The target is an antibiotic biosynthesis monooxygenase family protein from Streptosporangiaceae.

Target sequence: MSAGEPGVRVLVYHRAPEGEEFEEAYRRAADLLAGTEGLLRHELLHSPGHHELYLLVMDWADRDAFTGWEQALRHAHHPSPLRRYQDRSRPGGHYEIHLLVSPDGNTT

Starting binder sequence: SMTLREILEELIRIAREIVKANGGKNNKIIYALYKAFRKIFVSLGGSPAEFWSALDDFEDELDQ

Structure prediction before any mutation:
Amino acid sequence: MSAGEPGVRVLVYHRAPEGEEFEEAYRRAADLLAGTEGLLRHELLHSPGHHELYLLVMDWADRDAFTGWEQALRHAHHPSPLRRYQDRSRPGGHYEIHLLVSPDGNTT
Amino acid sequence: SMTLREILEELIRIAREIVKANGGKNNKIIYALYKAFRKIFVSLGGSPAEFWSALDDFEDELDQ
């Protein structure tokens, strides 16, 4: 399911002093994410000014799809290859859930 | 009154006691406990990400 507009955008913060190792881990994570129910797309961002900072951006159909995926990973005890790089020291934890706000202030 | 951070720390403390009494972290009862604690924390206005970050730190401690 990936044809619709995303309902939520999840920003997952990572810190990786060894960028080549992290980018390889992302490739493995991307393989595992392929076909995930409700995940519409994902991309990895890297800051040229802060070499160890990476941001995973995930577009989900809705919040329940994301929550279900997160809990399934934890119940299966199959952590993402990116888990060890999570920036857990951030206030509010290692990820943020954002709702999209249109210029019109309403849904399409 | 307790802050959300103090509540989270108490939930993690209780989880630690239960995991140790249960002989480890890897079973259905323990993951049901985590889900219940997350639900409590979020219902009080807490961040799901903050809960999971704290829980992941706790679980990494157990693996040490």

Every structure and every effect on binding here is a computed prediction, not a measurement.

Q: What happens on changing the binder's tyrosine 34 to phenylalanine and serine 47 to asparagine?

A: The pair ranks better and becomes the template, the design that further changes build on. Position 34, in the binder's second helix, has no steady target contact either way, and the loop residue Asn47 keeps serine's hydrogen bond to the backbone of target Gly92. Packing against target His77 passes from binder Asn26 to Asn27. These contacts do not clearly explain the gain.

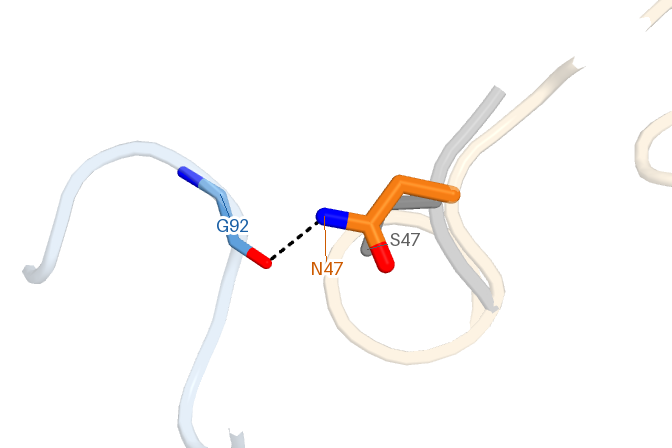
Serine 47 to asparagine beside target Gly92, with the old side chain gray, the new one orange and target residues blue. In every panel, a dashed line is a polar contact in that particular model; some don't hold up in repeat predictions, and the text doesn't count them.

Q: How does the binder fare with tyrosine 31 to lysine, aspartate 57 to asparagine, glutamate 59 to aspartate and aspartate 60 to glutamine?

A: It comes out far behind in the prediction, with no reliable placement. In the template, Tyr31 on the second helix rests against target Arg74 and His75. On the third helix, Asp57 forms a salt bridge with target Arg88, and Asp60 with Arg83 and Arg88. Removing two negative charges and adding a positive one probably suits this arginine-rich surface poorly.

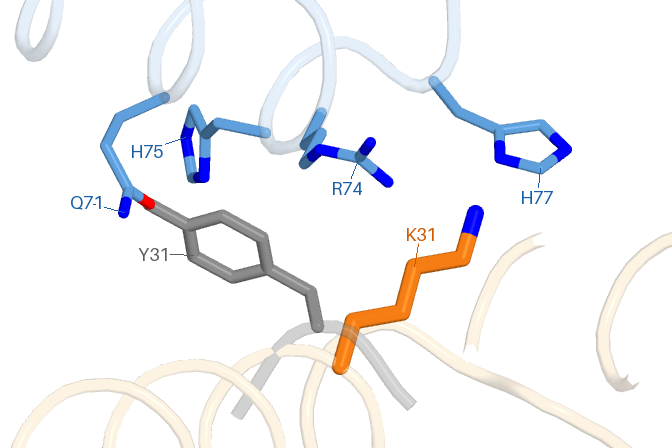
Tyrosine 31 to lysine, overlaid on the template's pose near target Arg74 and His75.

Q: What about lysine 25 to glutamine, alanine 49 to serine, glutamate 50 to serine and tryptophan 52 to arginine?

A: This step ranks worse. Both serines, on the third helix, add hydrogen bonds to the target backbone, while position 25 still has no steady contact. Trp52 packed against target Glu70 and Arg74 and hydrogen-bonded to Glu70. Arg52 makes a salt bridge to Glu70 but brings positive charge close to Arg74. That repulsion, and Asn27's lost contact with target His77, may outweigh the new bonds.

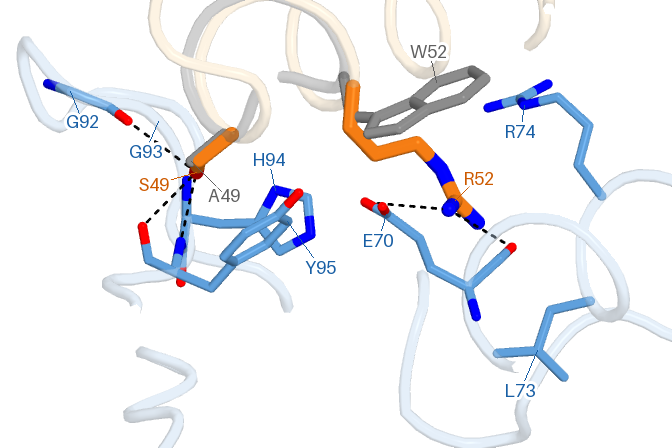
Tryptophan 52 to arginine and alanine 49 to serine, with target Glu70, Arg74 and Gly92 to Tyr95.

Q: What follows from aspartate 56 to glutamate with aspartate 60 to glycine?

A: The pair is expected to hurt greatly, and the binder's position becomes uncertain. The template's Asp56 forms salt bridges with target Arg74 and Arg83 and packs against Arg83 and Arg88. Glutamate keeps the charge but holds it farther out, while glycine gives up the salt bridges at 60 and tends to loosen a helix. Either could be responsible.

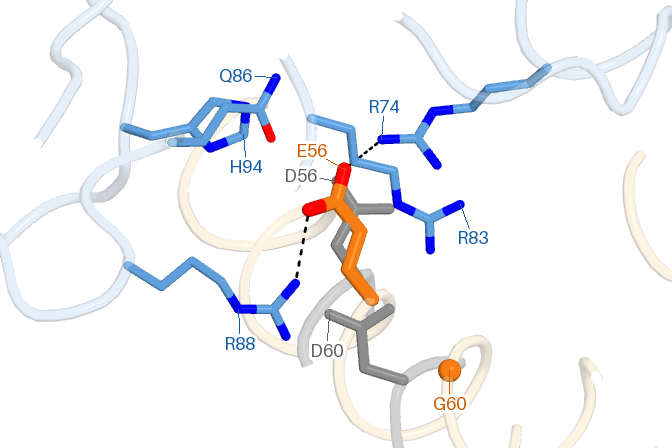
Aspartate 56 to glutamate and aspartate 60 to glycine, with target Arg74, Arg83 and Arg88.

Q: Where do asparagine 47 to aspartate and tryptophan 52 to tyrosine leave the design?

A: It comes out behind in the prediction. The binder shifts, and Tyr52 settles against target Phe66, Glu70, Tyr95 and Ile97. Binder positions 47 and 50 lose their hydrogen bonds to target Gly92, and Ser53 and Asp56 stop packing on target Arg88. The new hydrophobic contacts apparently do not repay those losses.

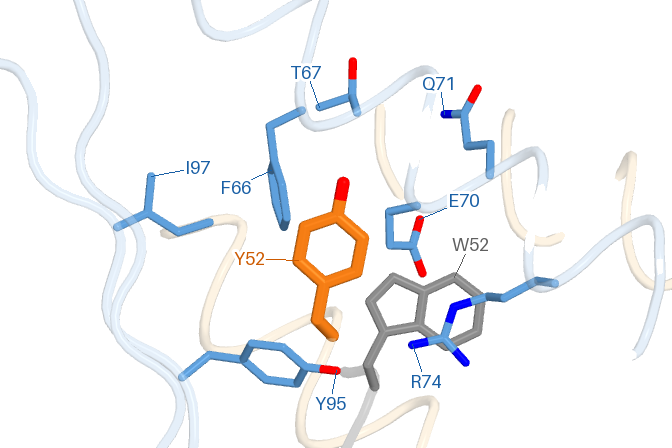
Tryptophan 52 to tyrosine among target Phe66, Glu70, Tyr95 and Ile97.

Q: What comes of arginine 38 to histidine, glutamate 50 to serine, aspartate 56 to glutamate and aspartate 57 to asparagine?

A: The design ranks far worse. Binder Glu56 makes salt bridges with target Arg74 and Arg88, but no longer with Arg83, and Asn57 offers Arg88 a neutral hydrogen bond in place of a salt bridge. Ser50 adds a bond to target Gly92, and position 38 loses only glancing contacts. Disturbed charge pairing is a plausible cause.

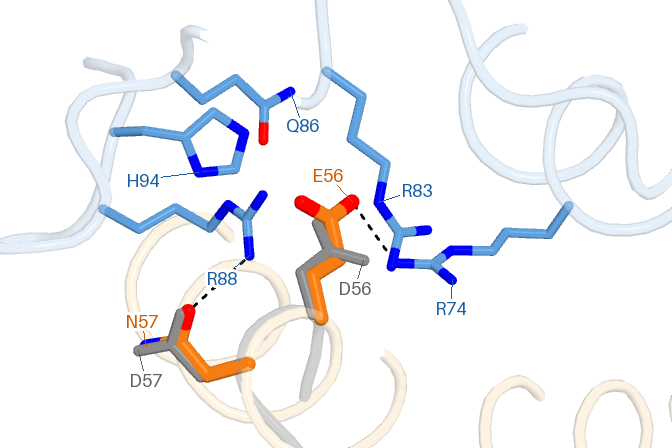
Aspartate 56 to glutamate and aspartate 57 to asparagine, facing target Arg74, Arg83 and Arg88.

Q: How do tyrosine 31 to arginine and serine 53 to isoleucine turn out?

A: They come out well behind in the prediction, without a dependable binding arrangement. The template's Ser53 lies against target Arg88 and hydrogen-bonds to both the backbone and side chain of His94. Isoleucine is bulkier and lacks the hydroxyl, while arginine at 31 would bring like charge toward target Arg74.

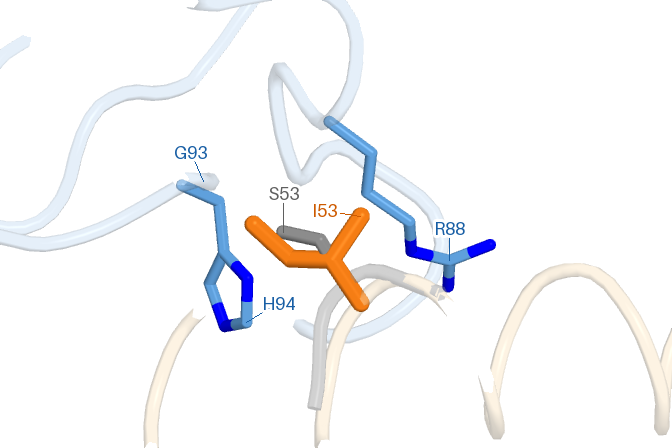
Serine 53 to isoleucine, overlaid on the template's pose beside target Arg88 and His94.

Q: What is the effect of lysine 35 to glutamine, aspartate 56 to threonine, glutamate 59 to tryptophan and aspartate 60 to lysine?

A: This set is expected to hurt badly, and no convincing complex emerges. Binder Lys35 and Glu59 only brushed the target, but Asp56 and Asp60 together paired with target Arg74, Arg83 and Arg88. Stripping three acids from the helix and adding a lysine likely turns attraction toward repulsion.

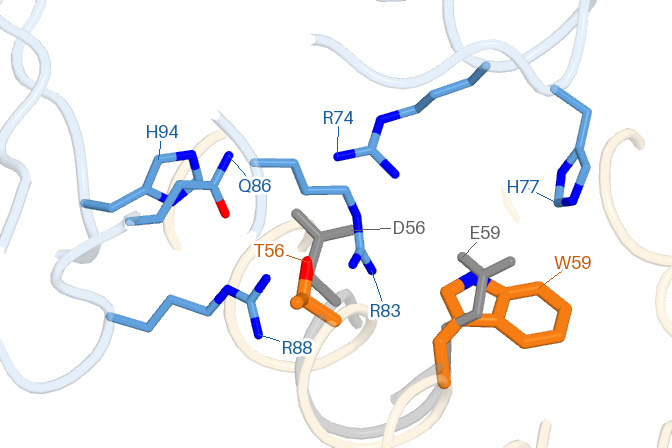
Aspartate 56 to threonine and glutamate 59 to tryptophan, overlaid on the template's pose near target Arg74, Arg83 and Arg88.

Q: And asparagine 27 to histidine, proline 48 to phenylalanine, aspartate 57 to glutamine and aspartate 60 to glutamate?

A: These rank much worse, leaving the binder's placement unresolved. In the template, Asn27 packs on target His77 and Pro48 grazes Tyr95, and both replacements are larger. The changes also neutralize one partner of target Arg88 and lengthen another, so no single cause stands out.

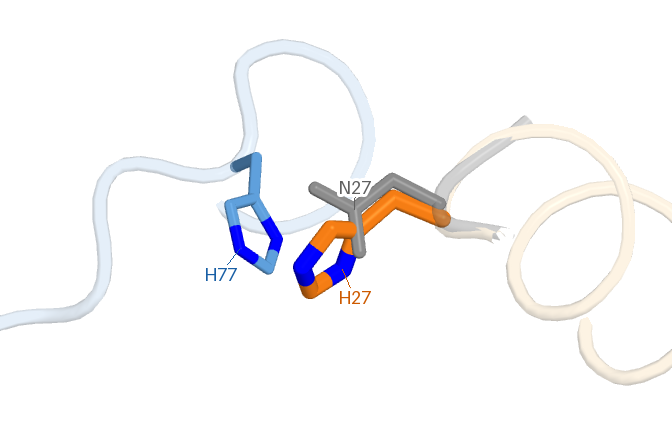
Asparagine 27 to histidine, overlaid on the template's pose next to target His77.

Q: What does alanine 49 to leucine do alongside aspartate 56 to glutamate?

A: The design falls far behind in the prediction and has no trustworthy fit. Binder Ala49 sits against target Gly93 and Tyr95, where leucine may lack room. Glu56 has now appeared in three poor designs, suggesting that length matters as well as charge, though it never changes alone.

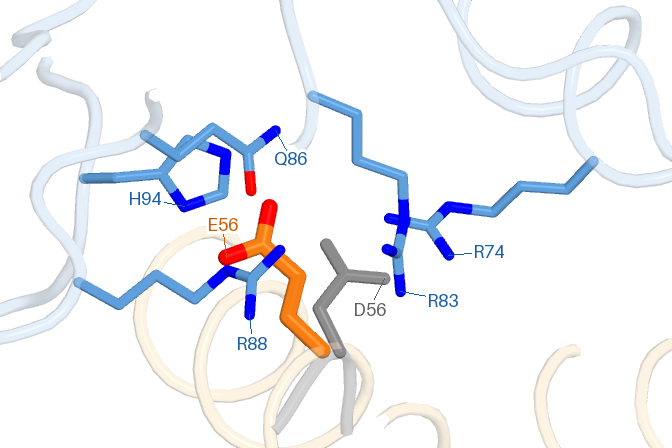
Aspartate 56 to glutamate, overlaid on the template's pose among target Arg74, Arg83 and Arg88.

Q: How does tyrosine 31 to arginine fare with aspartate 57 to tyrosine?

A: It ranks far worse, with no settled position on the target. Binder position 31 trades its ring for a positive charge near target Arg74, and tyrosine cannot replace Asp57's salt bridge to target Arg88. Both plausibly weaken the charge match.

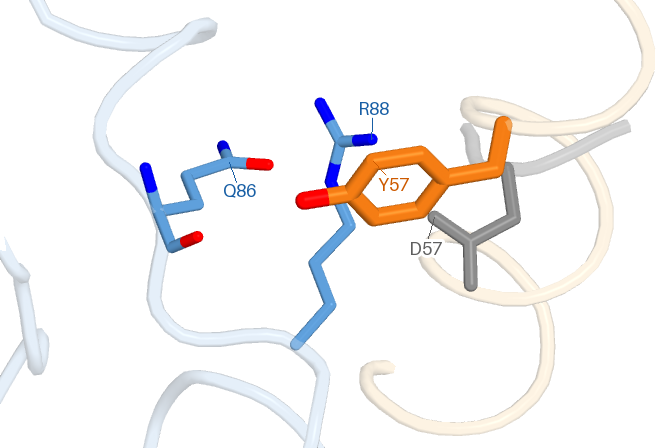
Aspartate 57 to tyrosine, overlaid on the template's pose by target Gln86 and Arg88.

Q: What results from alanine 49 to glycine and tryptophan 52 to aspartate?

A: The pair comes out ahead in the prediction and is carried forward as the template. Gly49 only skims target residues 92 to 95. Asp52 gives up tryptophan's contacts with target Glu70 and Arg74, but packs on and hydrogen-bonds to Tyr95, despite the like charge of Glu70 nearby. Binder Asn47 and Pro48 also engage Tyr95, and Leu55 meets target Arg74. Smaller side chains may let the helix seat better against the target's strand.

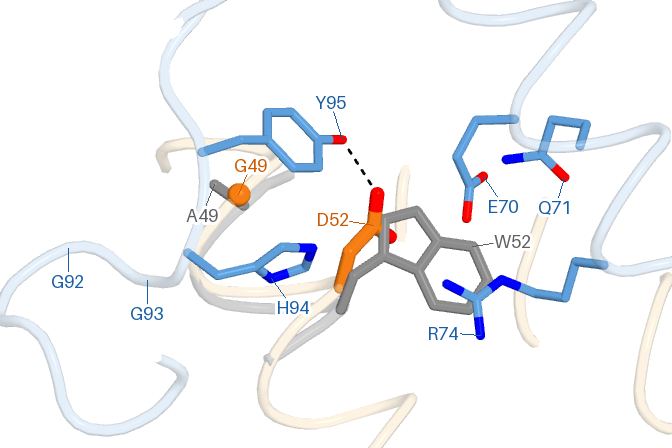
Tryptophan 52 to aspartate and alanine 49 to glycine, with target Glu70, Arg74 and Tyr95.

Q: What happens with tyrosine 31 to leucine, glycine 49 to leucine, glutamate 50 to aspartate and aspartate 57 to serine?

A: The combination is expected to hurt severely, and the binder cannot be placed with confidence. It removes the ring against target His75 and a salt bridge to target Arg88. Leu49 may also crowd the target's Gly92 loop, which binder residue 50 holds through a backbone hydrogen bond.

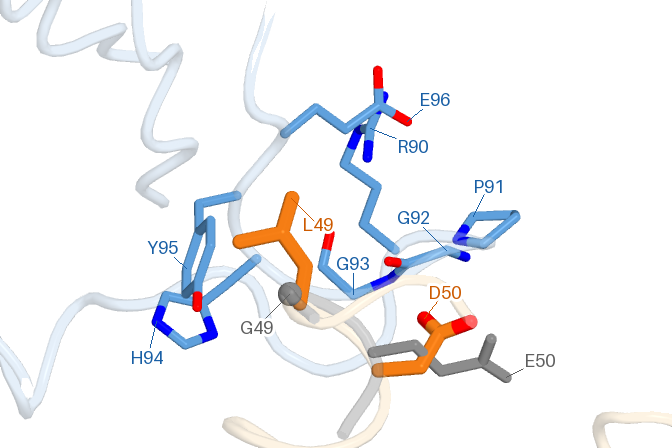
Glycine 49 to leucine and glutamate 50 to aspartate, overlaid on the template's pose along target Gly92 to Tyr95.

Q: What about arginine 38 to glutamine, asparagine 47 to serine, glutamate 50 to tyrosine and aspartate 52 to glutamine?

A: This step ranks worse. Binder positions 38, 47 and 52 each lose a hydrogen bond to target Tyr95, while Tyr50 keeps the backbone bond to Gly92. Gln52 removes the like-charge pairing with target Glu70 and bonds to Arg74, but the looser hold on Tyr95 seems to count for more.

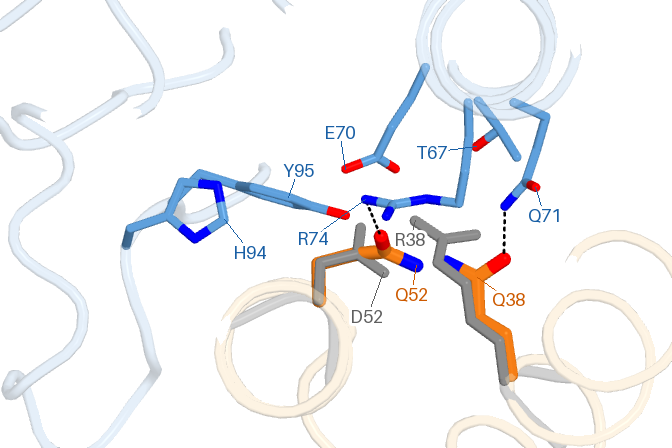
Aspartate 52 to glutamine and arginine 38 to glutamine, near target Glu70, Arg74 and Tyr95.

Q: How does the binder respond to tyrosine 31 to phenylalanine, asparagine 47 to leucine, glutamate 50 to glutamine and leucine 55 to phenylalanine?

A: Together they are expected to help, and all four enter the template. Where Tyr31 packed only on target His75, Phe31 covers Gln71, Arg74 and His75, and binder Phe34 now meets Arg74 too. Leu47 loses asparagine's hydrogen bonds, Phe55 only grazes Arg74, and Gln50 keeps the backbone bond to target Gly92. Broader aromatic packing on the target helix may explain the gain, though no change is tested alone.

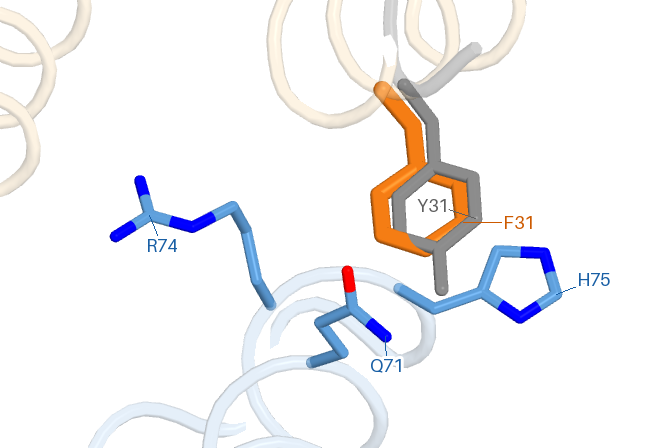
Tyrosine 31 to phenylalanine against target Gln71, Arg74 and His75.

Q: What follows from phenylalanine 34 to asparagine, leucine 47 to histidine, aspartate 56 to tryptophan and aspartate 60 to glutamine?

A: The design ranks far worse, and its binding arrangement is doubtful. Leu47 had little contact to lose, but Phe34 packed on target Arg74, and the two aspartates paired with all three of target Arg74, Arg83 and Arg88. Neutral replacements cannot make those salt bridges, and tryptophan probably crowds the site.

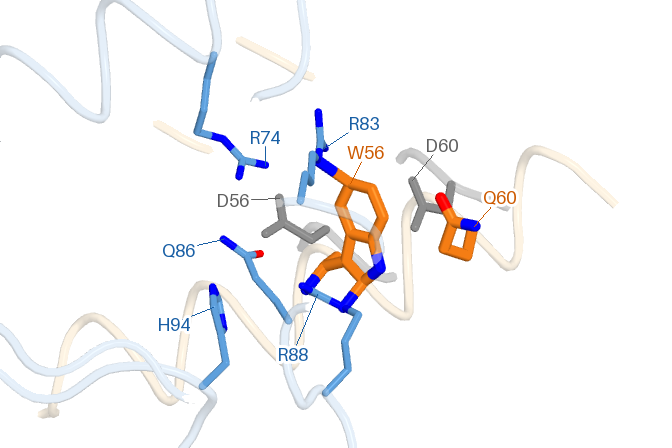
Aspartate 56 to tryptophan and aspartate 60 to glutamine, with target Arg74, Arg83 and Arg88.

Q: Where do phenylalanine 34 to leucine and arginine 38 to asparagine lead?

A: They land far behind in the prediction, with no clear placement. In this template, Arg38 reaches from the second helix to form a salt bridge with target Glu70 and a hydrogen bond with Tyr95. Asparagine is uncharged and probably too short for that role, while leucine lacks the flat face that Phe34 offers target Arg74.

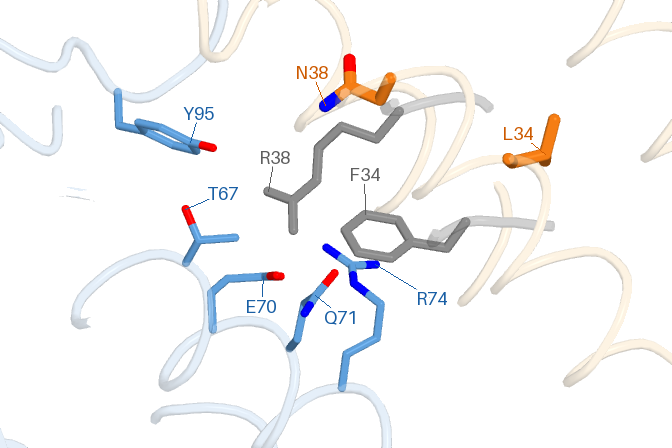
Arginine 38 to asparagine and phenylalanine 34 to leucine, overlaid on the template's pose near target Glu70, Arg74 and Tyr95.

Q: What is the result of arginine 38 to valine and phenylalanine 55 to aspartate?

A: The pair is expected to hurt greatly, and the modelled complex is unreliable. Valine can make neither of Arg38's bonds to target Glu70 and Tyr95. Phe55 has only slight contact with target Arg74, so any harm from aspartate there might come through the binder's own packing.

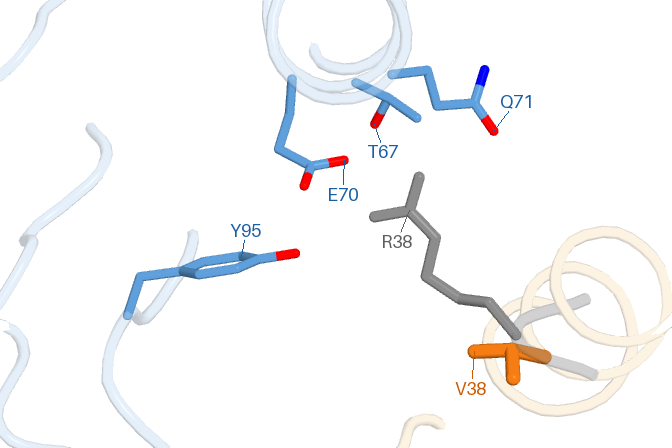
Arginine 38 to valine, overlaid on the template's pose near target Glu70 and Tyr95.

The best design is the last template, which ranks far better than the start and has a confidently predicted interface. It carries the new residues Phe31, Phe34, Leu47, Gly49, Gln50, Asp52 and Phe55.

Final binder sequence: SMTLREILEELIRIAREIVKANGGKNNKIIFALFKAFRKIFVSLGGLPGQFDSAFDDFEDELDQ

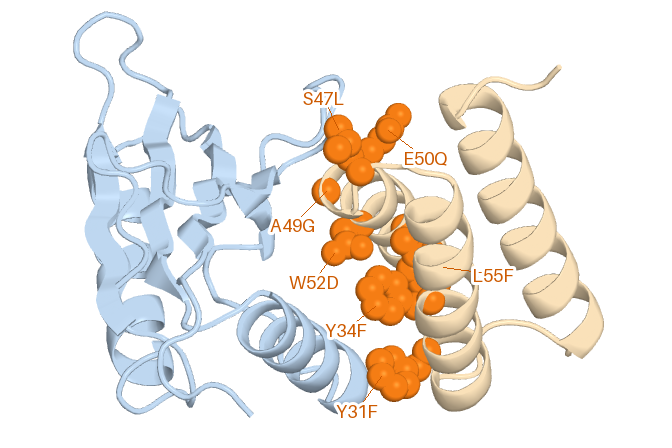
The whole final complex, with the target pale blue, the binder pale orange and side chains that differ from the start as orange spheres.

Above all, the predictions favor an acidic third helix facing target Arg74, Arg83 and Arg88. Binder Asp56, Asp57 and Asp60 carry these salt bridges, joined in the final design by Glu59. Every design that alters one of those three aspartates ranks far worse, even with glutamate, though always alongside other changes.

Along target Gly92 to Tyr95, the predictions favor small binder side chains: glycine at 49, aspartate at 52 and serine at 53, with Pro48 packing on Tyr95 and the backbone of residue 50 bonding to Gly92. On the second helix, they favor phenylalanines at 31 and 34 against target Arg74, a long, positive Arg38 reaching target Glu70 and Tyr95, and Asn27 beside target His77. They argue against positive charge at binder positions 31, 52 or 60, added bulk at 49 or 53, and giving up salt bridges for neutral contacts.